Designing a minibinder for serine acetyltransferase

The target is serine acetyltransferase from Rhodopirellula sp. SM50.

Target sequence: MSPPLMLYRLGNTLHRLGVPLVPKCITWTNRLLFACMIPSSAVLGRRVTLGYWALGIVIHKDAVLGDDCWIMQNVTIGRKSGEQGVPKLGRNVAVGAGAVILGNIELGDHCVVGANSVVNRSFPACSVIAGVPAKLIRELPAGQTQSHYRER

Starting binder sequence: HDSALSADVLFVVFQIIRLIFKLAGVGPEEAPKYLKKFYEYLEKKFGKSDSKSAKRALKVAAEVLLALAEDLKAEYGVDVEELLEYFKKKAQ

Predicted complex (target, then binder):
Amino acid sequence: MSPPLMLYRLGNTLHRLGVPLVPKCITWTNRLLFACMIPSSAVLGRRVTLGYWALGIVIHKDAVLGDDCWIMQNVTIGRKSGEQGVPKLGRNVAVGAGAVILGNIELGDHCVVGANSVVNRSFPACSVIAGVPAKLIRELPAGQTQSHYRER
Amino acid sequence: HDSALSADVLFVVFQIIRLIFKLAGVGPEEAPKYLKKFYEYLEKKFGKSDSKSAKRALKVAAEVLLALAEDLKAEYGVDVEELLEYFKKKAQ
Repeated sequence: MSPPLMLYRLGNTLHRLGVPLVPKCITWTNRLLFACMIPSSAVLGRRVTLGYWALGIVIHKDAVLGDDCWIMQNVTIGRKSGEQGVPKLGRNVAVGAGAVILGNIELGDHCVVGANSVVNRSFPACSVIAGVPAKLIRELPAGQTQSHYRER
Repeated sequence: HDSALSADVLFVVFQIIRLIFKLAGVGPEEAPKYLKKFYEYLEKKFGKSDSKSAKRALKVAAEVLLALAEDLKAEYGVDVEELLEYFKKKAQ
């Protein structure tokens, strides 16, 4: 089990229950021990995977990720400088290593983001996107529910 | 009086942190046993206390353990349905 994710779950639970100070202390502990920035206030759905114990992952305090997301190492999810709003990711979104997702944008369910891509606009469900800036590469069949990145 | 940050809640927080680092060193087949034994320990530790502080602390523990059990199921494919139902009941 990934300690950074477990610490986030503790911090997020305490945050939702209105416990002061401790949620921020947990966020800081995660940064010091595991070199990740995953604020207790961020919303991560159930069954999320954070690659390599969240190494280098930076998530904005107001970001929202749906259930079953896969976030590889060194991914940044944040706002654009000078703009309001942060990314929202649907269910079962896979984000490749080193990708940067910025701005008041939404990625629909089952999207796949290629490694080292820069995503600065919204894409509908089942989009495979990559590049700098990211562009639609192809579409997956609608309604696909299987995890994009699973090992048996 | 009922403080959101009480001695009972802090105790549970520190125990969960200890549990988290123990779980980092165990395999997926052992982890469900640790979650249940940990909660049973907390119930015993607080005994039959009816204080709001103790009830809140046990609720915190149940909610965190439910989240961890769901993540276990997803990450390793471990059958934890009884454990999920157990913690859902305790979190109410």

All structures and binding effects here are computed predictions, not measurements.

Does the candidate with D to A at binder position 71 hold on to the target more tightly?

Prediction: Seemingly not; its grip loosens, and the starting design remains the current lead. D71, on binder helix 3, touches target L5, forms a salt bridge with target R9 and hydrogen-bonds to the backbone of target R47. Alanine only touches target M1, so the lost polar links probably matter.

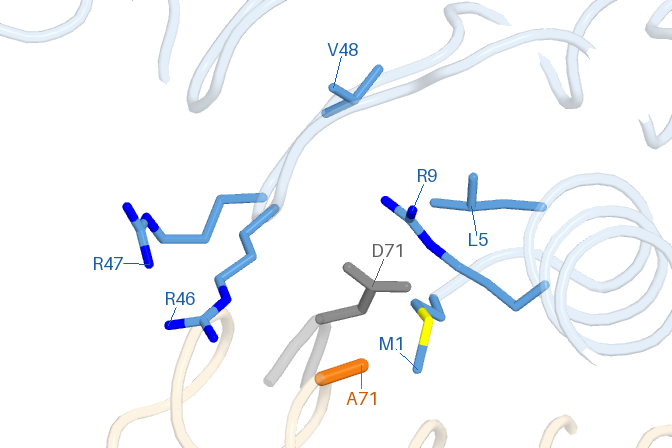
D to A at position 71, with the old side chain gray, the new one orange and target residues including M1, L5, R9 and R47 blue. Dashes in these pictures mark polar contacts in a single prediction; the discussion ignores those that don't recur across predictions.

For binding, is A to Q at position 74 an upgrade or a downgrade?

Prediction: A large downgrade, so alanine stays. On helix 3, glutamine still rests against target R47 and adds a hydrogen bond to target S147. These contacts do not explain the loss.

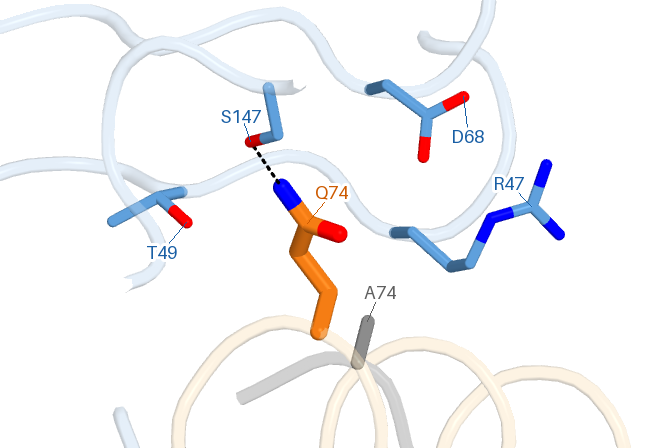
A to Q at position 74, with target R47, T49, D68 and S147.

Does K to R at position 59 compromise recognition of the target?

Prediction: No, recognition is about the same, and the current lead stands. Neither positive side chain makes a lasting target contact from this helix 3 site.

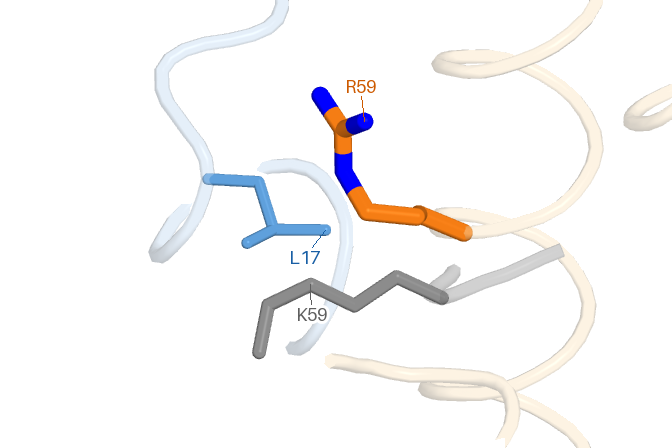
K to R at position 59, with target L17.

Does E to D at position 75 reduce how well the binder holds on?

Prediction: No, the hold is similar, and the mutation is not kept. Glutamate on helix 3 only grazes target M1 and S2. The shorter aspartate comes with a backbone hydrogen bond to target R152, to no evident benefit.

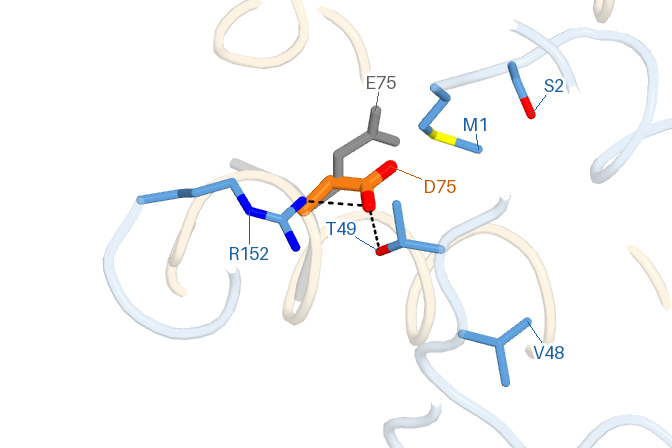
E to D at position 75, with target M1, S2 and R152.

Does the candidate with V to T at position 64 hold on more tightly?

Prediction: Seemingly yes, and it becomes the current lead. Valine on helix 3 lies against target L10 and T13; threonine, similar in size but bearing a hydroxyl, keeps only L10. Elsewhere, binder V9 now meets target V19 and binder K59 meets target L17, so the gain may come from subtly better seating of the helices.

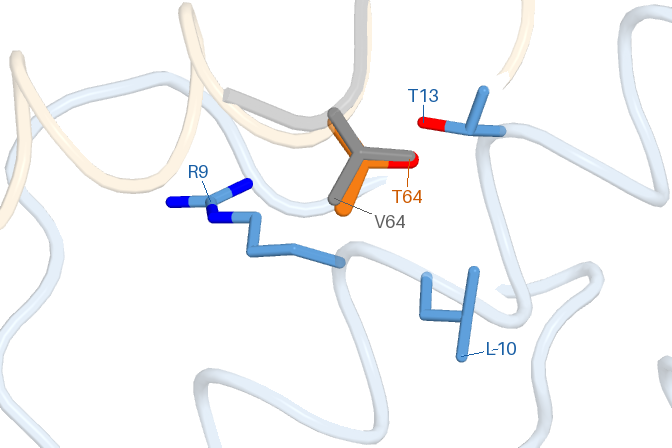
V to T at position 64, with target R9, L10 and T13.

Is it an upgrade or a downgrade to combine V to T at position 13, R to K at 18, E to D at 70 and E to R at 75?

Prediction: An upgrade, and all four join the current lead. On helix 3, E70 forms a salt bridge with target R47, whereas D70 pairs with both target R46 and R47 and adds a backbone hydrogen bond to target Y149. Binder D71 trades its links to target R9 and R47 for contact with M1 and a hydrogen bond to Y149. Binder R75 keeps contact with target M1 but sits near the like-charged target R152.

On helix 1, T13 loosens valine's contact with target L14, and position 18 stays off the interface. The rearranged polar network plausibly drives the gain, though no mutation is tested alone.

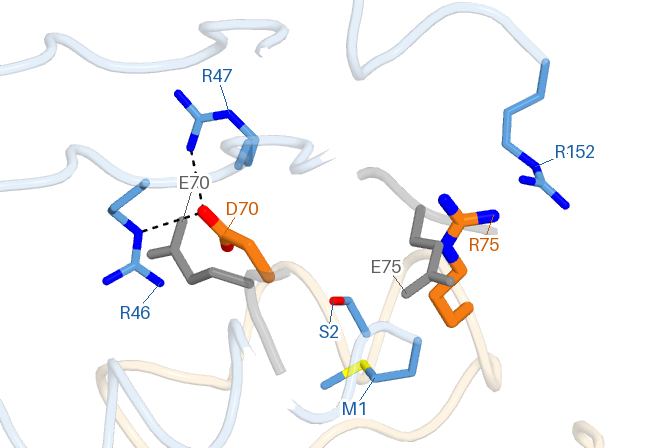
E to D at position 70 and E to R at 75, with target M1, R46, R47 and R152.

Is recognition compromised by T to V at position 13, T to V at 64, D to E at 70 and R to E at 75?

Prediction: Yes, and the current lead stands. This candidate restores the starting sequence except for K18. The valines add contact with target L14, V22 and T13, E70 still pairs with target R46 and R47, and E75 leaves target M1. Binder V9 and K59 lose target V19 and L17, which may contribute. K18 alone appears unable to sustain the earlier gains.

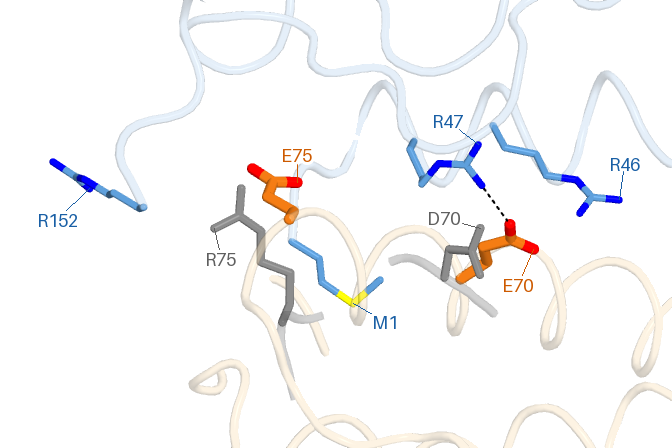
D to E at position 70 and R to E at 75, with target M1, R46, R47 and R152.

Is the hold reduced by F to Y at position 21, A to N at 24, L to R at 72 and A to Y at 74?

Prediction: Yes, the hold is reduced, and none is kept. On helix 1, Y21 loses target F34 and N24 only brushes target P3. On helix 3, R72 nearly lets go of target M1, while Y74 touches target R47 as well as Y149. Binder D70 and D71 lose their hydrogen bonds to that tyrosine. Making nonpolar contacts more polar is a plausible cost, but the effects cannot be separated.

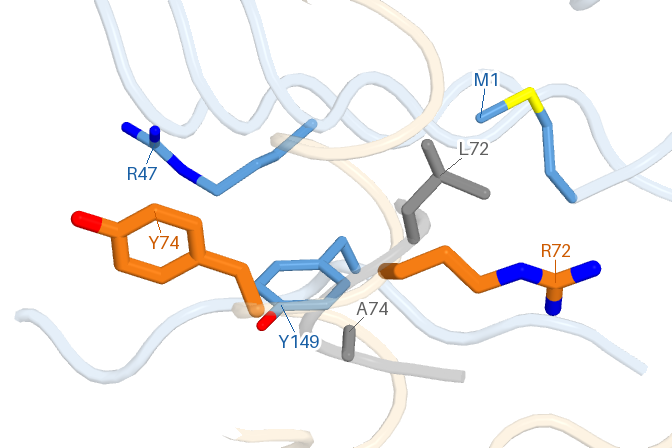
A to Y at position 74 and L to R at 72, with target M1, R47 and Y149 and the old binder laid onto the new pose.

With the current lead as it now stands, does D to A at position 71 tighten the grip?

Prediction: Seemingly not; it loosens greatly, and aspartate stays. D71 touches target M1 and hydrogen-bonds to target Y149, a bond alanine's side chain cannot make. The candidate cannot be placed reliably on the target. Aspartate thus outperforms alanine with either set of partners.

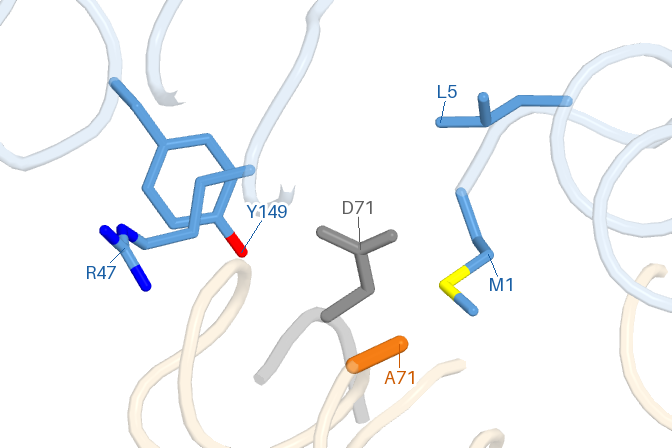
D to A at position 71, laid onto the earlier design's pose, with target M1, L5, R47 and Y149.

Is L to I at position 84 an upgrade or a downgrade for binding?

Prediction: Neither; it is a sideways move and is not kept. This helix 4 position does not engage the target with either side chain.

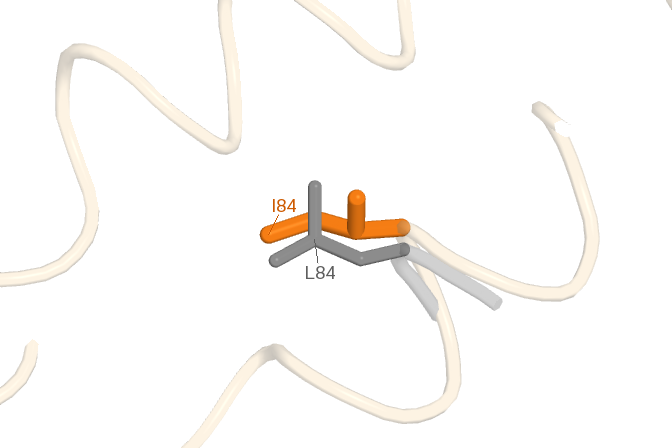
L to I at position 84, with no target residue near enough to draw.

Does L to M at position 68 compromise recognition?

Prediction: No, recognition is essentially unaffected, and leucine stays. Both residues reach from helix 3 to target M6 and R9, suggesting that flexible, nonpolar methionine fills the same space.

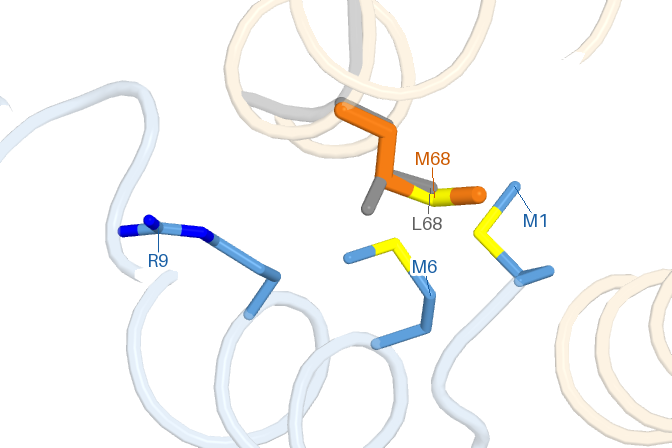
L to M at position 68, with target M1, M6 and R9.

Is the hold reduced by I to L at position 17, K to V at 59, D to Y at 70 and L to V at 72?

Prediction: Yes, it is reduced, and the candidate is dropped. Binder L17 and V72 preserve contact with target L10 and M1, respectively, but V59 scarcely reaches target L17. Y70 touches and hydrogen-bonds to target R46, yet lacks the charge for aspartate's salt bridges. That loss is a likely cause, though it is not isolated here.

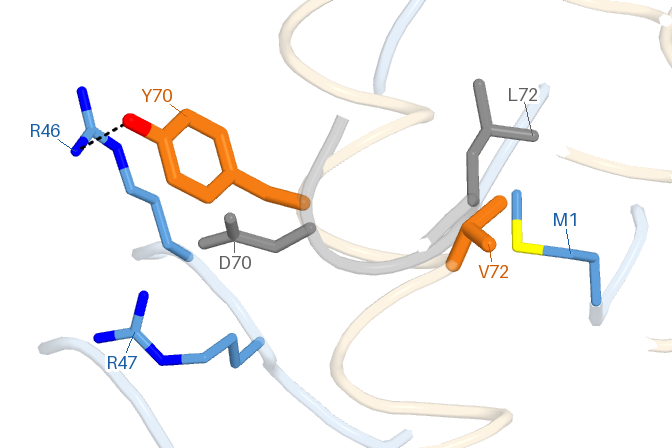
D to Y at position 70 and L to V at 72, with target M1, R46 and R47.

Does the candidate with D to V at position 70 hold on more tightly?

Prediction: Seemingly not; its grip is far looser, so aspartate stays. Valine gives up the links to target R46, R47 and Y149 without finding a stable partner, and the binder docks differently. This suggests that the target's arginine pair favors a negative charge.

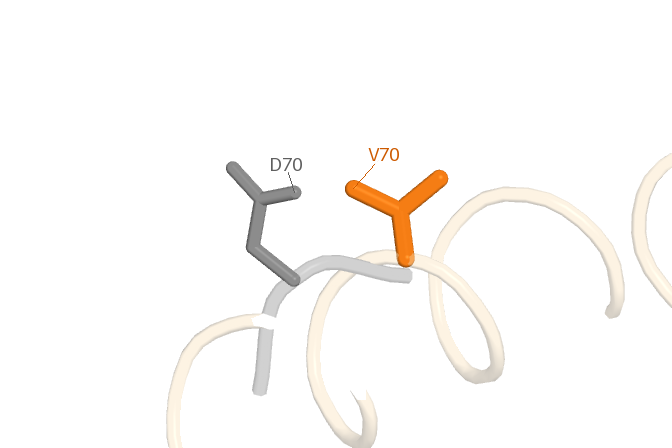
D to V at position 70, with the old binder laid onto the new pose and no target residue near enough to draw.

Is A to E at position 74 an upgrade or a downgrade?

Prediction: Neither, and alanine stays. Glutamate keeps contact with target Y149 and adds a salt bridge to target R150. Binder D70 meanwhile loses its backbone hydrogen bond to target Y149, perhaps offsetting the addition.

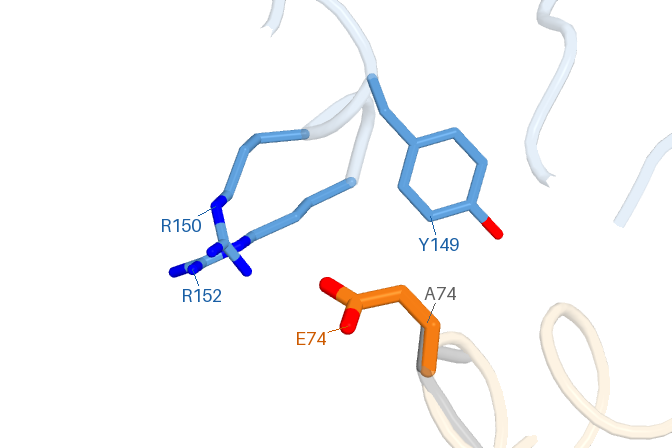
A to E at position 74, with target Y149, R150 and R152.

Is recognition compromised by L to V at position 5, F to V at 21, A to W at 67 and D to F at 71?

Prediction: Yes, severely, and the current lead stands. In the lead, loop residue L5 touches target P20, F21 touches target F34, A67 touches target R9 and D71 bonds to target Y149. The candidate shrinks the first two and puts bulky rings at the others. No reliable bound arrangement emerges, so the cause is uncertain, though losing D71 is already costly in other candidates.

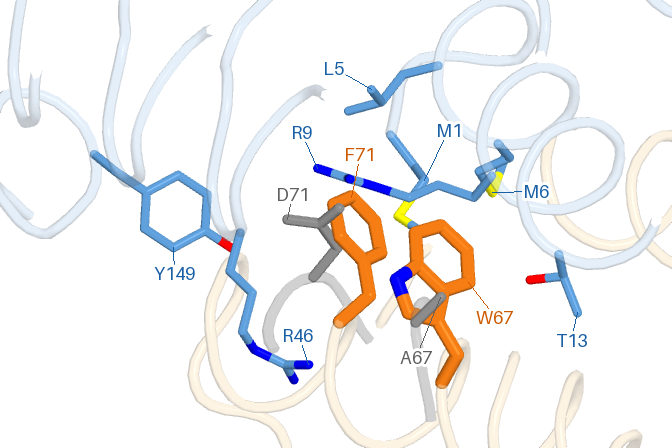
A to W at position 67 and D to F at 71, laid onto the earlier design's pose, with target residues including M1, R9 and Y149.

Now that binder K59 touches the target, does K to R at position 59 reduce the hold?

Prediction: No, the hold is much the same, and lysine stays. Both lie against target L17, probably through the long hydrocarbon stem each offers.

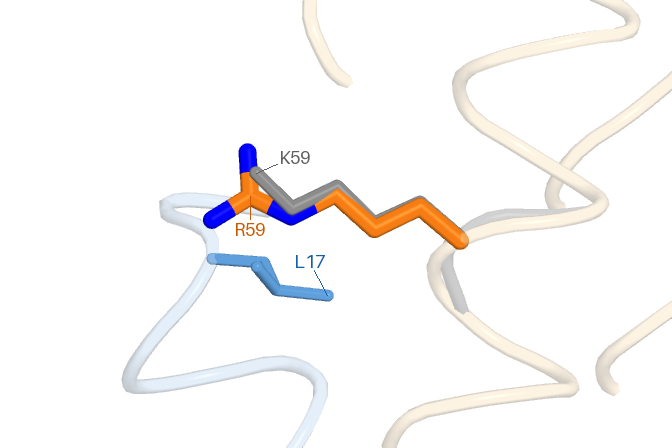
K to R at position 59, with target L17.

Does the candidate with I to Y at position 20 hold on more tightly?

Prediction: Seemingly not; its grip loosens greatly, and isoleucine stays. I20 on helix 1 nestles among target P3, M6 and L7. Tyrosine instead touches target M6 and L10 and hydrogen-bonds to the latter's backbone. The binder shifts, and its I16 and I17 lose target L10, suggesting that the ring is too large for the site.

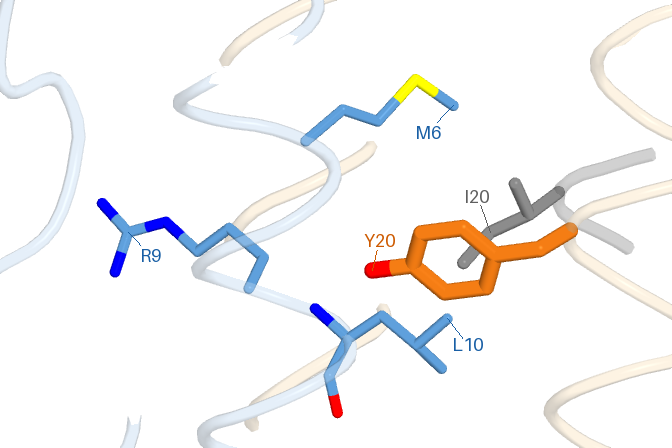
I to Y at position 20, with target M6, R9 and L10 and the old binder laid onto the new pose.

The best design overall, predicted to bind far better than the start, carries V to T at positions 13 and 64, R to K at 18, E to D at 70 and E to R at 75.

Final binder sequence: HDSALSADVLFVTFQIIKLIFKLAGVGPEEAPKYLKKFYEYLEKKFGKSDSKSAKRALKVAAETLLALADDLKARYGVDVEELLEYFKKKAQ

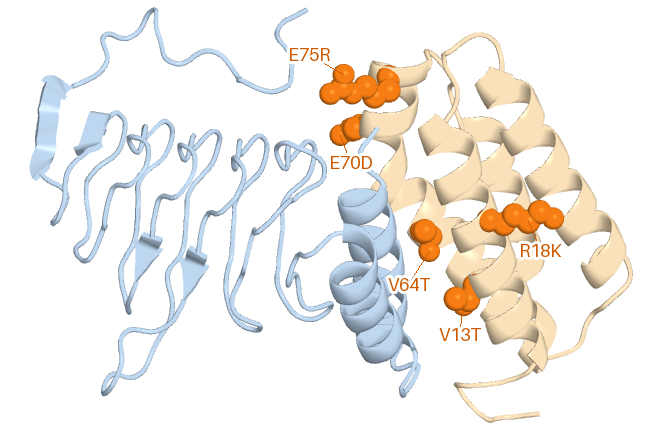
The whole final complex, with the target pale blue, the binder pale orange and side chains that differ from the start as orange spheres.

The predictions favor a largely nonpolar face on binder helices 1 and 3. Binder I16 and I17 cover target L10, I20 fits among target P3, M6 and L7, F21 meets target F34, and L72 and Y76 meet target M1. Leucine or methionine serves at position 68, lysine or arginine at 59, and threonine is preferred to valine at 64. Beside this face, they favor aspartates at 70, facing target R46 and R47, and at 71, bonding to target Y149.

They argue against uncharged replacements for those aspartates, tyrosine at 20, glutamine at 74 and, less certainly, more polar residues at 21, 24 and 72. An extra hydrogen bond or salt bridge does not by itself improve predicted binding; preserving the snug nonpolar fit and the acidic pair appears to matter more.